Interviewer: What is the target, and where is the binding site?

Designer: It is a bacterial reactive intermediate/imine deaminase. A nanobody sits against a patch of helices and neighbouring loops, which mixes small residues with acidic ones. All the structures and binding changes here are computed predictions, with nothing measured.

Interviewer: The target sequence is: MSKPVAHYSASYKAGDLLFVSGQVGISEGSLADGVAAQTTQALANAESVLSENGLTLADVVKCTVFMTDIENFSIVNDAYAEVFGDHRPSRSAIAVKALPLGALVEIEAIAHIAGD

The starting nanobody, numbered sequentially along its chain, is: QVQLQESGGGLVQAGGSLRLSCAASGSVSSILVMGWYRQAPGKLRELVAAIYRSGFTYYADSVKGRFTISRDNAKNTVYLQMNSLKAEDTAVYYCNARLSGSGRLHDYWGQGTQVTVSS

What does S100A/R104K do to affinity?

Designer: It reduces predicted affinity sharply. In the binder's CDR3, Ser100 packs against target Gly85 and Asp86 and hydrogen-bonds to both the backbone and side chain of Asp86, while Arg104 only grazes the target. Alanine lacks serine's hydroxyl, a plausible cause, but the edits come together and the variant has no reliable pose. The starting design remains the current lead.

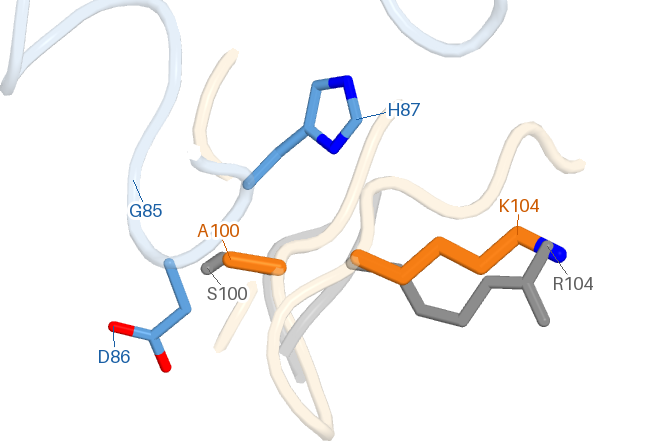
S100A/R104K near target Gly85, Asp86 and His87, with old side chains gray, new ones orange and target residues blue. Here and below, any dashes link polar atoms that lie close in one sampled model; the description keeps to bonds found in a majority of the models.

Interviewer: How's binding affected by F56S?

Designer: Very negatively, in the model. Phe56 in the binder's CDR2 rests on target Thr40 and Gln41. Serine is small and polar, so it may cover that helix surface poorly in this loop, though no dependable pose emerges to confirm that.

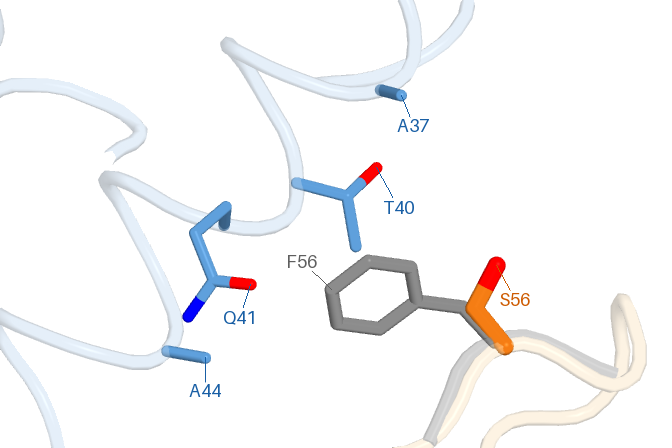
F56S laid onto the earlier pose, beside target Thr40 and Gln41.

Interviewer: Tighter or looser after Y52P?

Designer: Much looser, as predicted, with no convincing placement. The binder's Tyr52, also in CDR2, packs against target Val83. Proline removes the ring that reaches this hydrophobic side chain and may also distort the backbone.

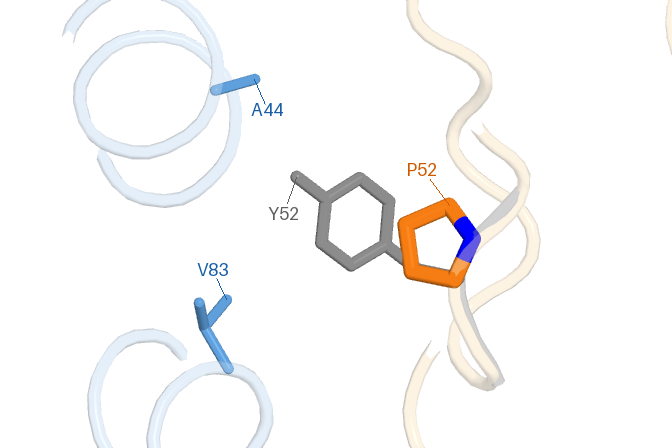
Y52P laid onto the earlier pose, near target Ala44 and Val83.

Interviewer: What does R53K/R104S do to affinity?

Designer: It lowers computed affinity greatly, and the pose becomes uncertain. The binder's Arg53, in CDR2, has no steady target contact, and its Arg104 only brushes target Asp86 and His87. Those contacts don't explain so large a loss.

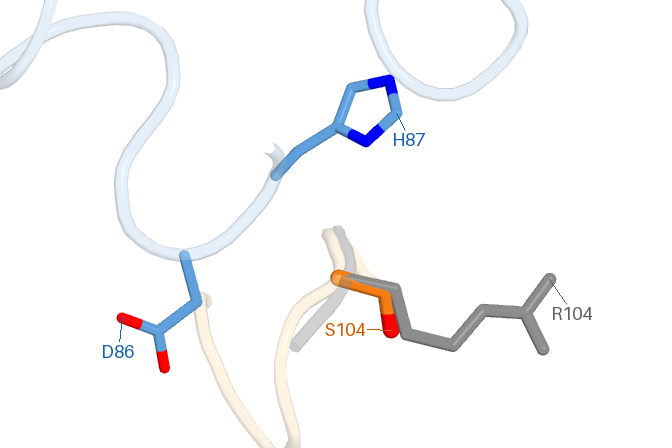
R104S near target Asp86 and His87.

Interviewer: How does binding respond to F56R/Y58D?

Designer: The prediction is far worse, without a trustworthy pose. Besides replacing Phe56, this removes the binder's Tyr58, a CDR2 residue that packs on target Ala44 and hydrogen-bonds to Ser48. Two charges probably suit this uncharged part of the helix face badly, but their effects can't be separated.

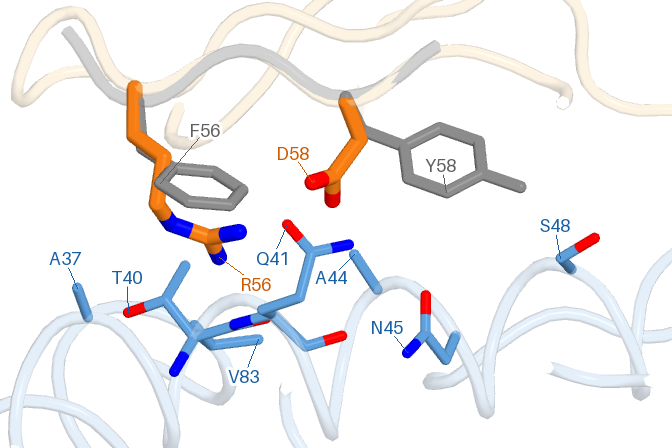
F56R/Y58D laid onto the earlier pose, along target Thr40, Gln41, Ala44 and Ser48.

Interviewer: Tighter or looser with F56S/R104T?

Designer: Far looser in the model, again with no settled pose. The binder gives up the ring lying on target Thr40 and Gln41. F56S alone already does comparable predicted damage, so all we learn about threonine at 104 is that it offers no rescue.

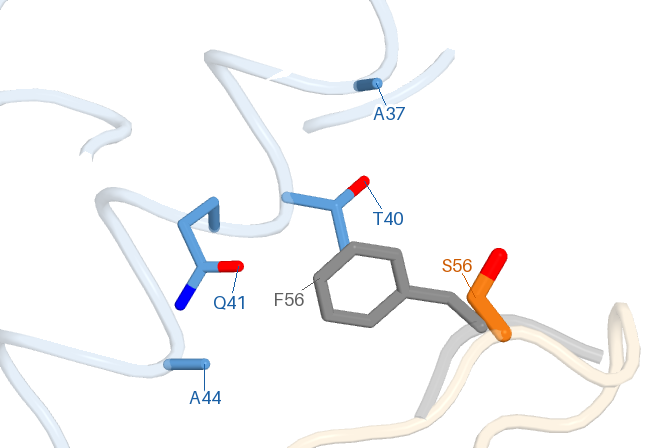
F56S laid onto the earlier pose, near target Ala37, Thr40, Gln41 and Ala44.

Interviewer: What happens to affinity with L32G/S100N?

Designer: It is predicted to fall steeply, and the binder can't be placed with confidence. Its Leu32, in CDR1, only skims target Glu82 through Gly85, but glycine could loosen that loop. Asparagine at binder position 100 can still hydrogen-bond, yet may be too long to reproduce serine's fit against target Asp86.

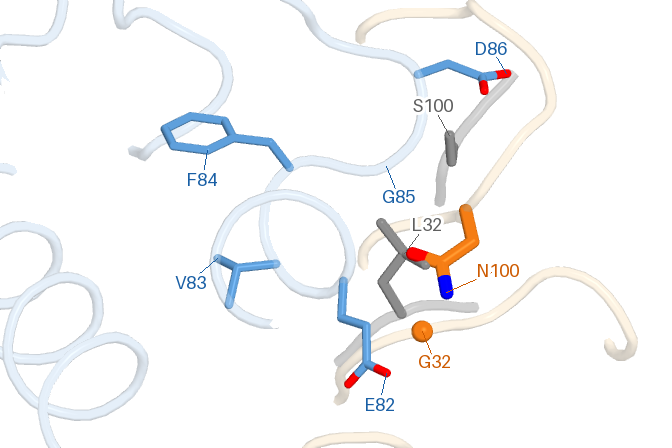
L32G/S100N laid onto the earlier pose, beside target Glu82 through Asp86.

Interviewer: How's binding affected by F56Y/S100H?

Designer: Very negatively, by prediction. Tyrosine adds just a hydroxyl to the binder's ring over target Thr40 and Gln41, whereas histidine puts a whole ring where serine meets target Asp86. Crowding there is plausible, but with paired edits and no reliable pose it stays a guess.

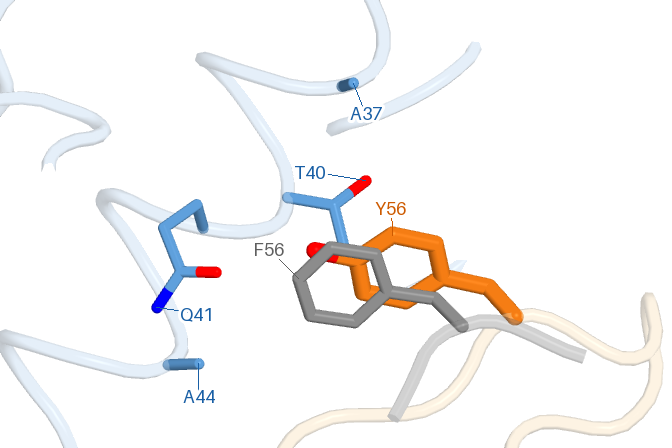
F56Y beside target Thr40 and Gln41.

Interviewer: Tighter or looser after R98D?

Designer: Much looser, the model says, and no clear pose survives. Arg98 in the binder's CDR3 forms a salt bridge with target Glu47. Aspartate is shorter and reverses the charge, probably turning attraction into repulsion. This single edit is good evidence that the arginine matters.

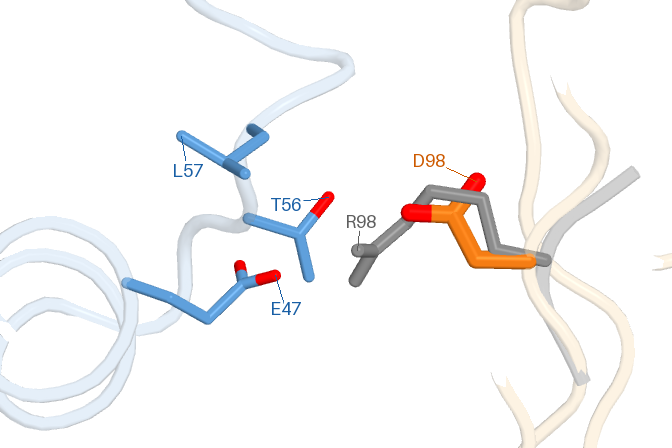
R98D laid onto the earlier pose, near target Glu47, Thr56 and Leu57.

Interviewer: What does S54A/S100M do to affinity?

Designer: It cuts predicted affinity heavily, leaving the pose in doubt. The binder's Ser54, in CDR2, makes only glancing contact with target Glu82. The likelier cost is at binder position 100, where methionine has no hydroxyl for target Asp86, although neither edit is isolated.

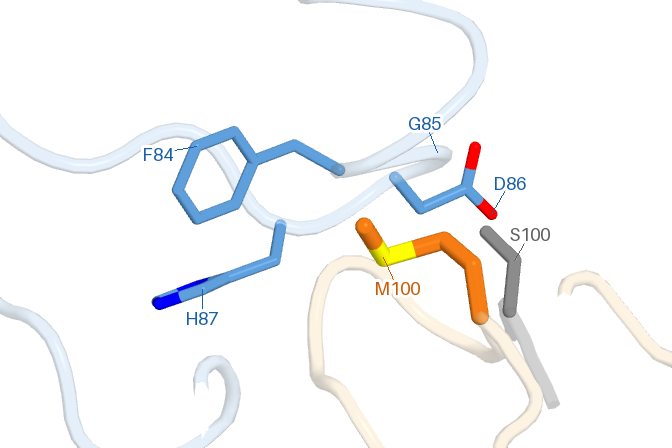
S100M laid onto the earlier pose, near target Gly85, Asp86 and His87.

Interviewer: How does binding fare with S100Y/D107Y?

Designer: Far worse in the computation, with no credible pose. Both CDR3 residues make hydrogen bonds, Ser100 to target Asp86 and Asp107 to target Thr56. Tyrosine has a hydroxyl, but carries it on a bulky ring, probably too far out for either partner.

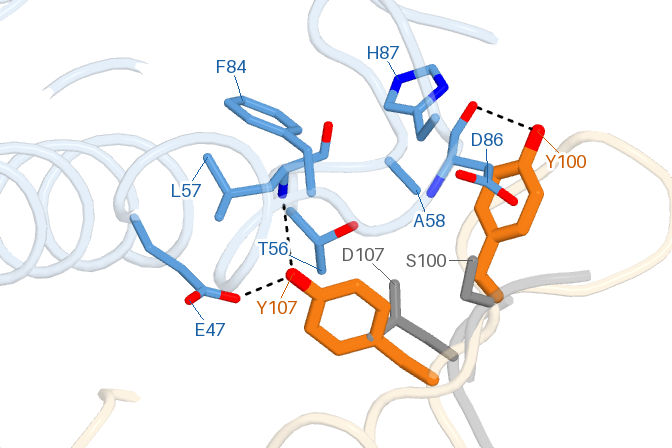
S100Y/D107Y near target Thr56, Ala58, Asp86 and His87.

Interviewer: Tighter or looser with D107Q alone?

Designer: Much looser, as modelled, and the placement is unreliable. Glutamine is longer than aspartate and neutral, so the binder's hydrogen bond to target Thr56 may depend on a short, charged acceptor. The starting design is still the current lead.

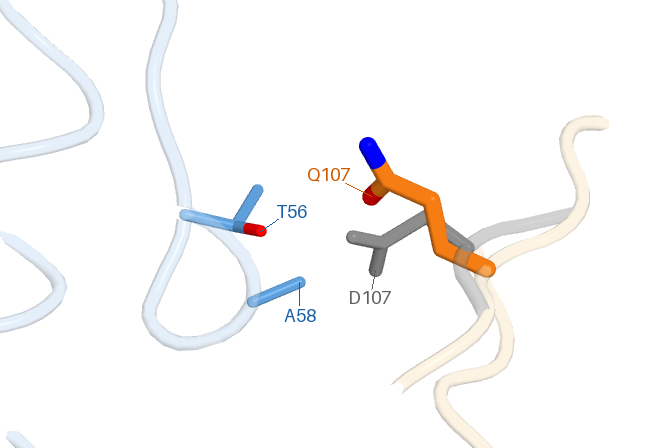
D107Q laid onto the earlier pose, near target Thr56 and Ala58.

Interviewer: What does Y58I do to affinity?

Designer: It plainly raises predicted affinity, and this variant becomes the current lead. The binder's Ile58 keeps the packing on target Ala44 but gives up the hydrogen bond to Ser48. Elsewhere, binder Ser54 gains hydrogen bonds to target Glu82, and binder Leu32 settles against target Gly85. Binder Leu47 loses its contacts with target Glu47 and Ser51, and binder Leu105 leaves target Phe84. A compact hydrophobic side chain may let CDR2 seat better on the helix.

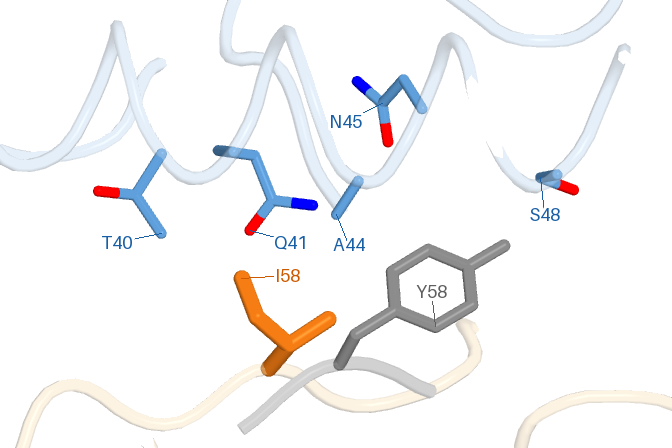
Y58I beside target Ala44 and Ser48.

Interviewer: How's binding affected by adding G101D/G103E?

Designer: Very negatively, in the prediction, with no secure pose. In the binder's CDR3, Gly101 makes a backbone hydrogen bond to target Asp86, and Gly103 lies at the edge of Asp86 and His87. The edits put two acids beside an acid and restrict a flexible backbone, and either change could hurt.

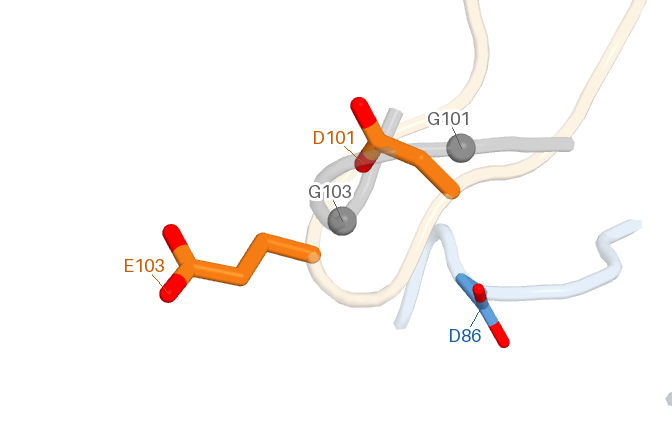
G101D/G103E near target Asp86.

Interviewer: Tighter or looser after L32R?

Designer: Far looser by computation, and no firm pose is found. In the current lead, the binder's Leu32 packs on target Gly85. Despite the acidic target residues nearby, arginine may be too long and polar for that close contact.

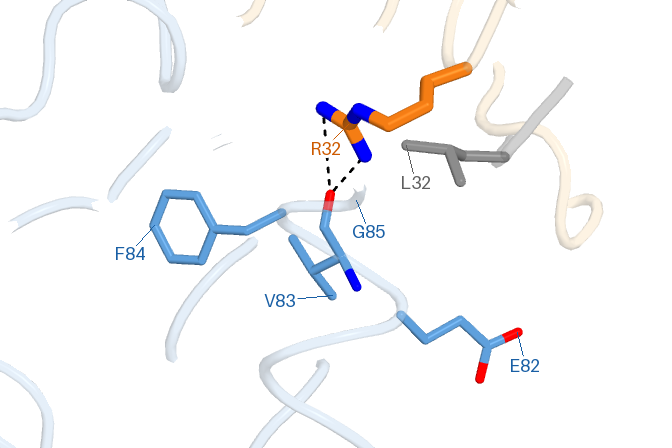
L32R near target Glu82, Val83, Phe84 and Gly85.

Interviewer: What does Y52I/I58F do to affinity?

Designer: It reduces modelled affinity greatly, leaving no dependable pose. The binder's Tyr52 now packs against target Thr40, Glu82 and Val83, a spread isoleucine probably can't cover. Phenylalanine also returns a ring to the spot over target Ala44. Either could be responsible.

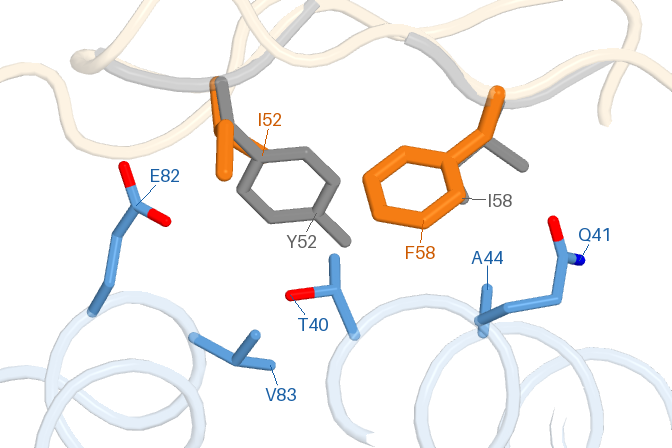
Y52I/I58F laid onto the earlier pose, near target Thr40, Ala44, Glu82 and Val83.

Interviewer: How's binding affected by S54P/F56A?

Designer: Very positively, in the model, making this the current lead. The binder's Pro54 trades serine's hydrogen bonds to target Glu82 for packing on Thr40 and Glu82. Binder Phe56 had been resting on target Ala37 and Thr40, and Ala56 now lies on Thr40 and Gln41.

The pose shifts too. Binder Tyr52 leaves target Thr40, packs on Ala44 and hydrogen-bonds to Glu47, and binder Leu47 regains target Ser51. Binder Leu32 loses target Gly85, and binder Asp61 loses a hydrogen bond to the backbone of target Glu28.

Proline may stiffen the loop while alanine lets it approach closely. Neither earns the credit alone, but the ring at 56 is evidently dispensable in this setting, despite the earlier result with serine.

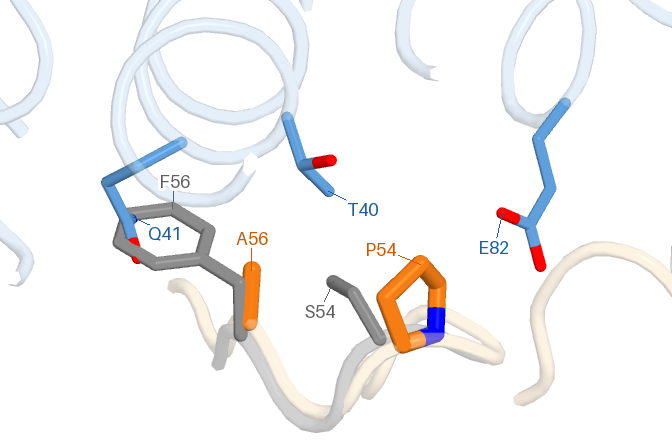
S54P/F56A with the old binder laid onto the new pose, near target Thr40, Gln41 and Glu82.

Interviewer: Tighter or looser with P54N/S102K?

Designer: Plainly looser, as predicted, so the current lead stays. The binder's Asn54 packs on and hydrogen-bonds to target Thr40 but loses proline's packing on Glu82, which binder Arg53 now contacts. In CDR3, Lys102 only grazes target Asp86, as serine did. Losing proline's rigidity may outweigh the new bond, though the lysine could contribute.

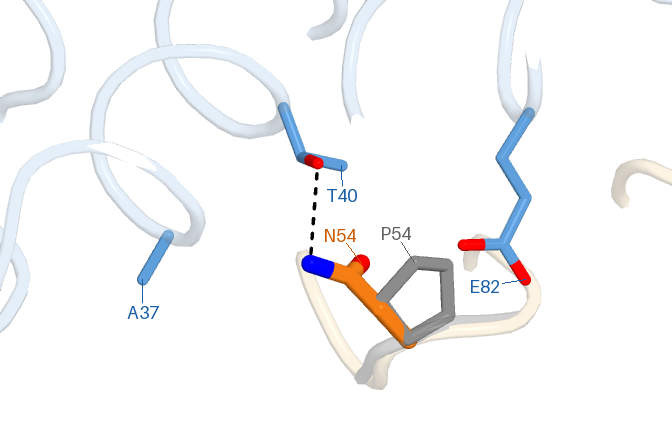
P54N near target Ala37, Thr40 and Glu82.

Interviewer: Which design is best overall?

Designer: The one carrying S54P/F56A/Y58I, with a confidently modelled interface and predicted binding far better than the start's. Its sequence is: QVQLQESGGGLVQAGGSLRLSCAASGSVSSILVMGWYRQAPGKLRELVAAIYRPGATIYADSVKGRFTISRDNAKNTVYLQMNSLKAEDTAVYYCNARLSGSGRLHDYWGQGTQVTVSS

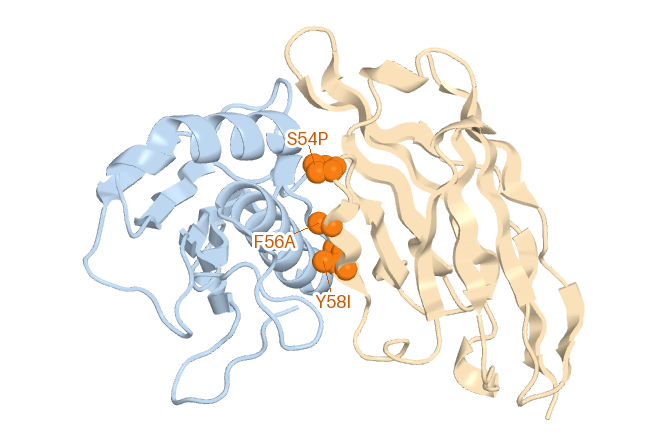
The final complex, with the target pale blue, the binder pale orange and the side chains that differ from the start as orange spheres.

Interviewer: So what does this target want from a binder?

Designer: The predictions favor a compact, largely nonpolar CDR2 against the target's helices. That means Pro54 with Ala56 over target Thr40, Gln41 and Glu82, and Ile58 over target Ala44 and Ser48. Binder Tyr52 supplies the reach to pack on target Ala44 and Val83 while hydrogen-bonding to Glu47.

In CDR3, they favor positively charged Arg98 opposite target Glu47, and small Ser100, Gly101 and Gly103, whose hydroxyl or backbones hydrogen-bond to target Asp86. Binder Leu105 packs on target Ala58 and His87. In the framework, Leu47 rests on target Ser51 and Asp61 forms a salt bridge with target Lys3.

They argue against acids facing target Glu47 or Asp86, bulk at binder position 100 and proline at 52, with the caution that much of the CDR3 evidence comes from paired edits. They also favor keeping the binder's Leu32 and Asp107, since single replacements at each sharply weaken predicted binding, even though neither is a main contact in the final pose.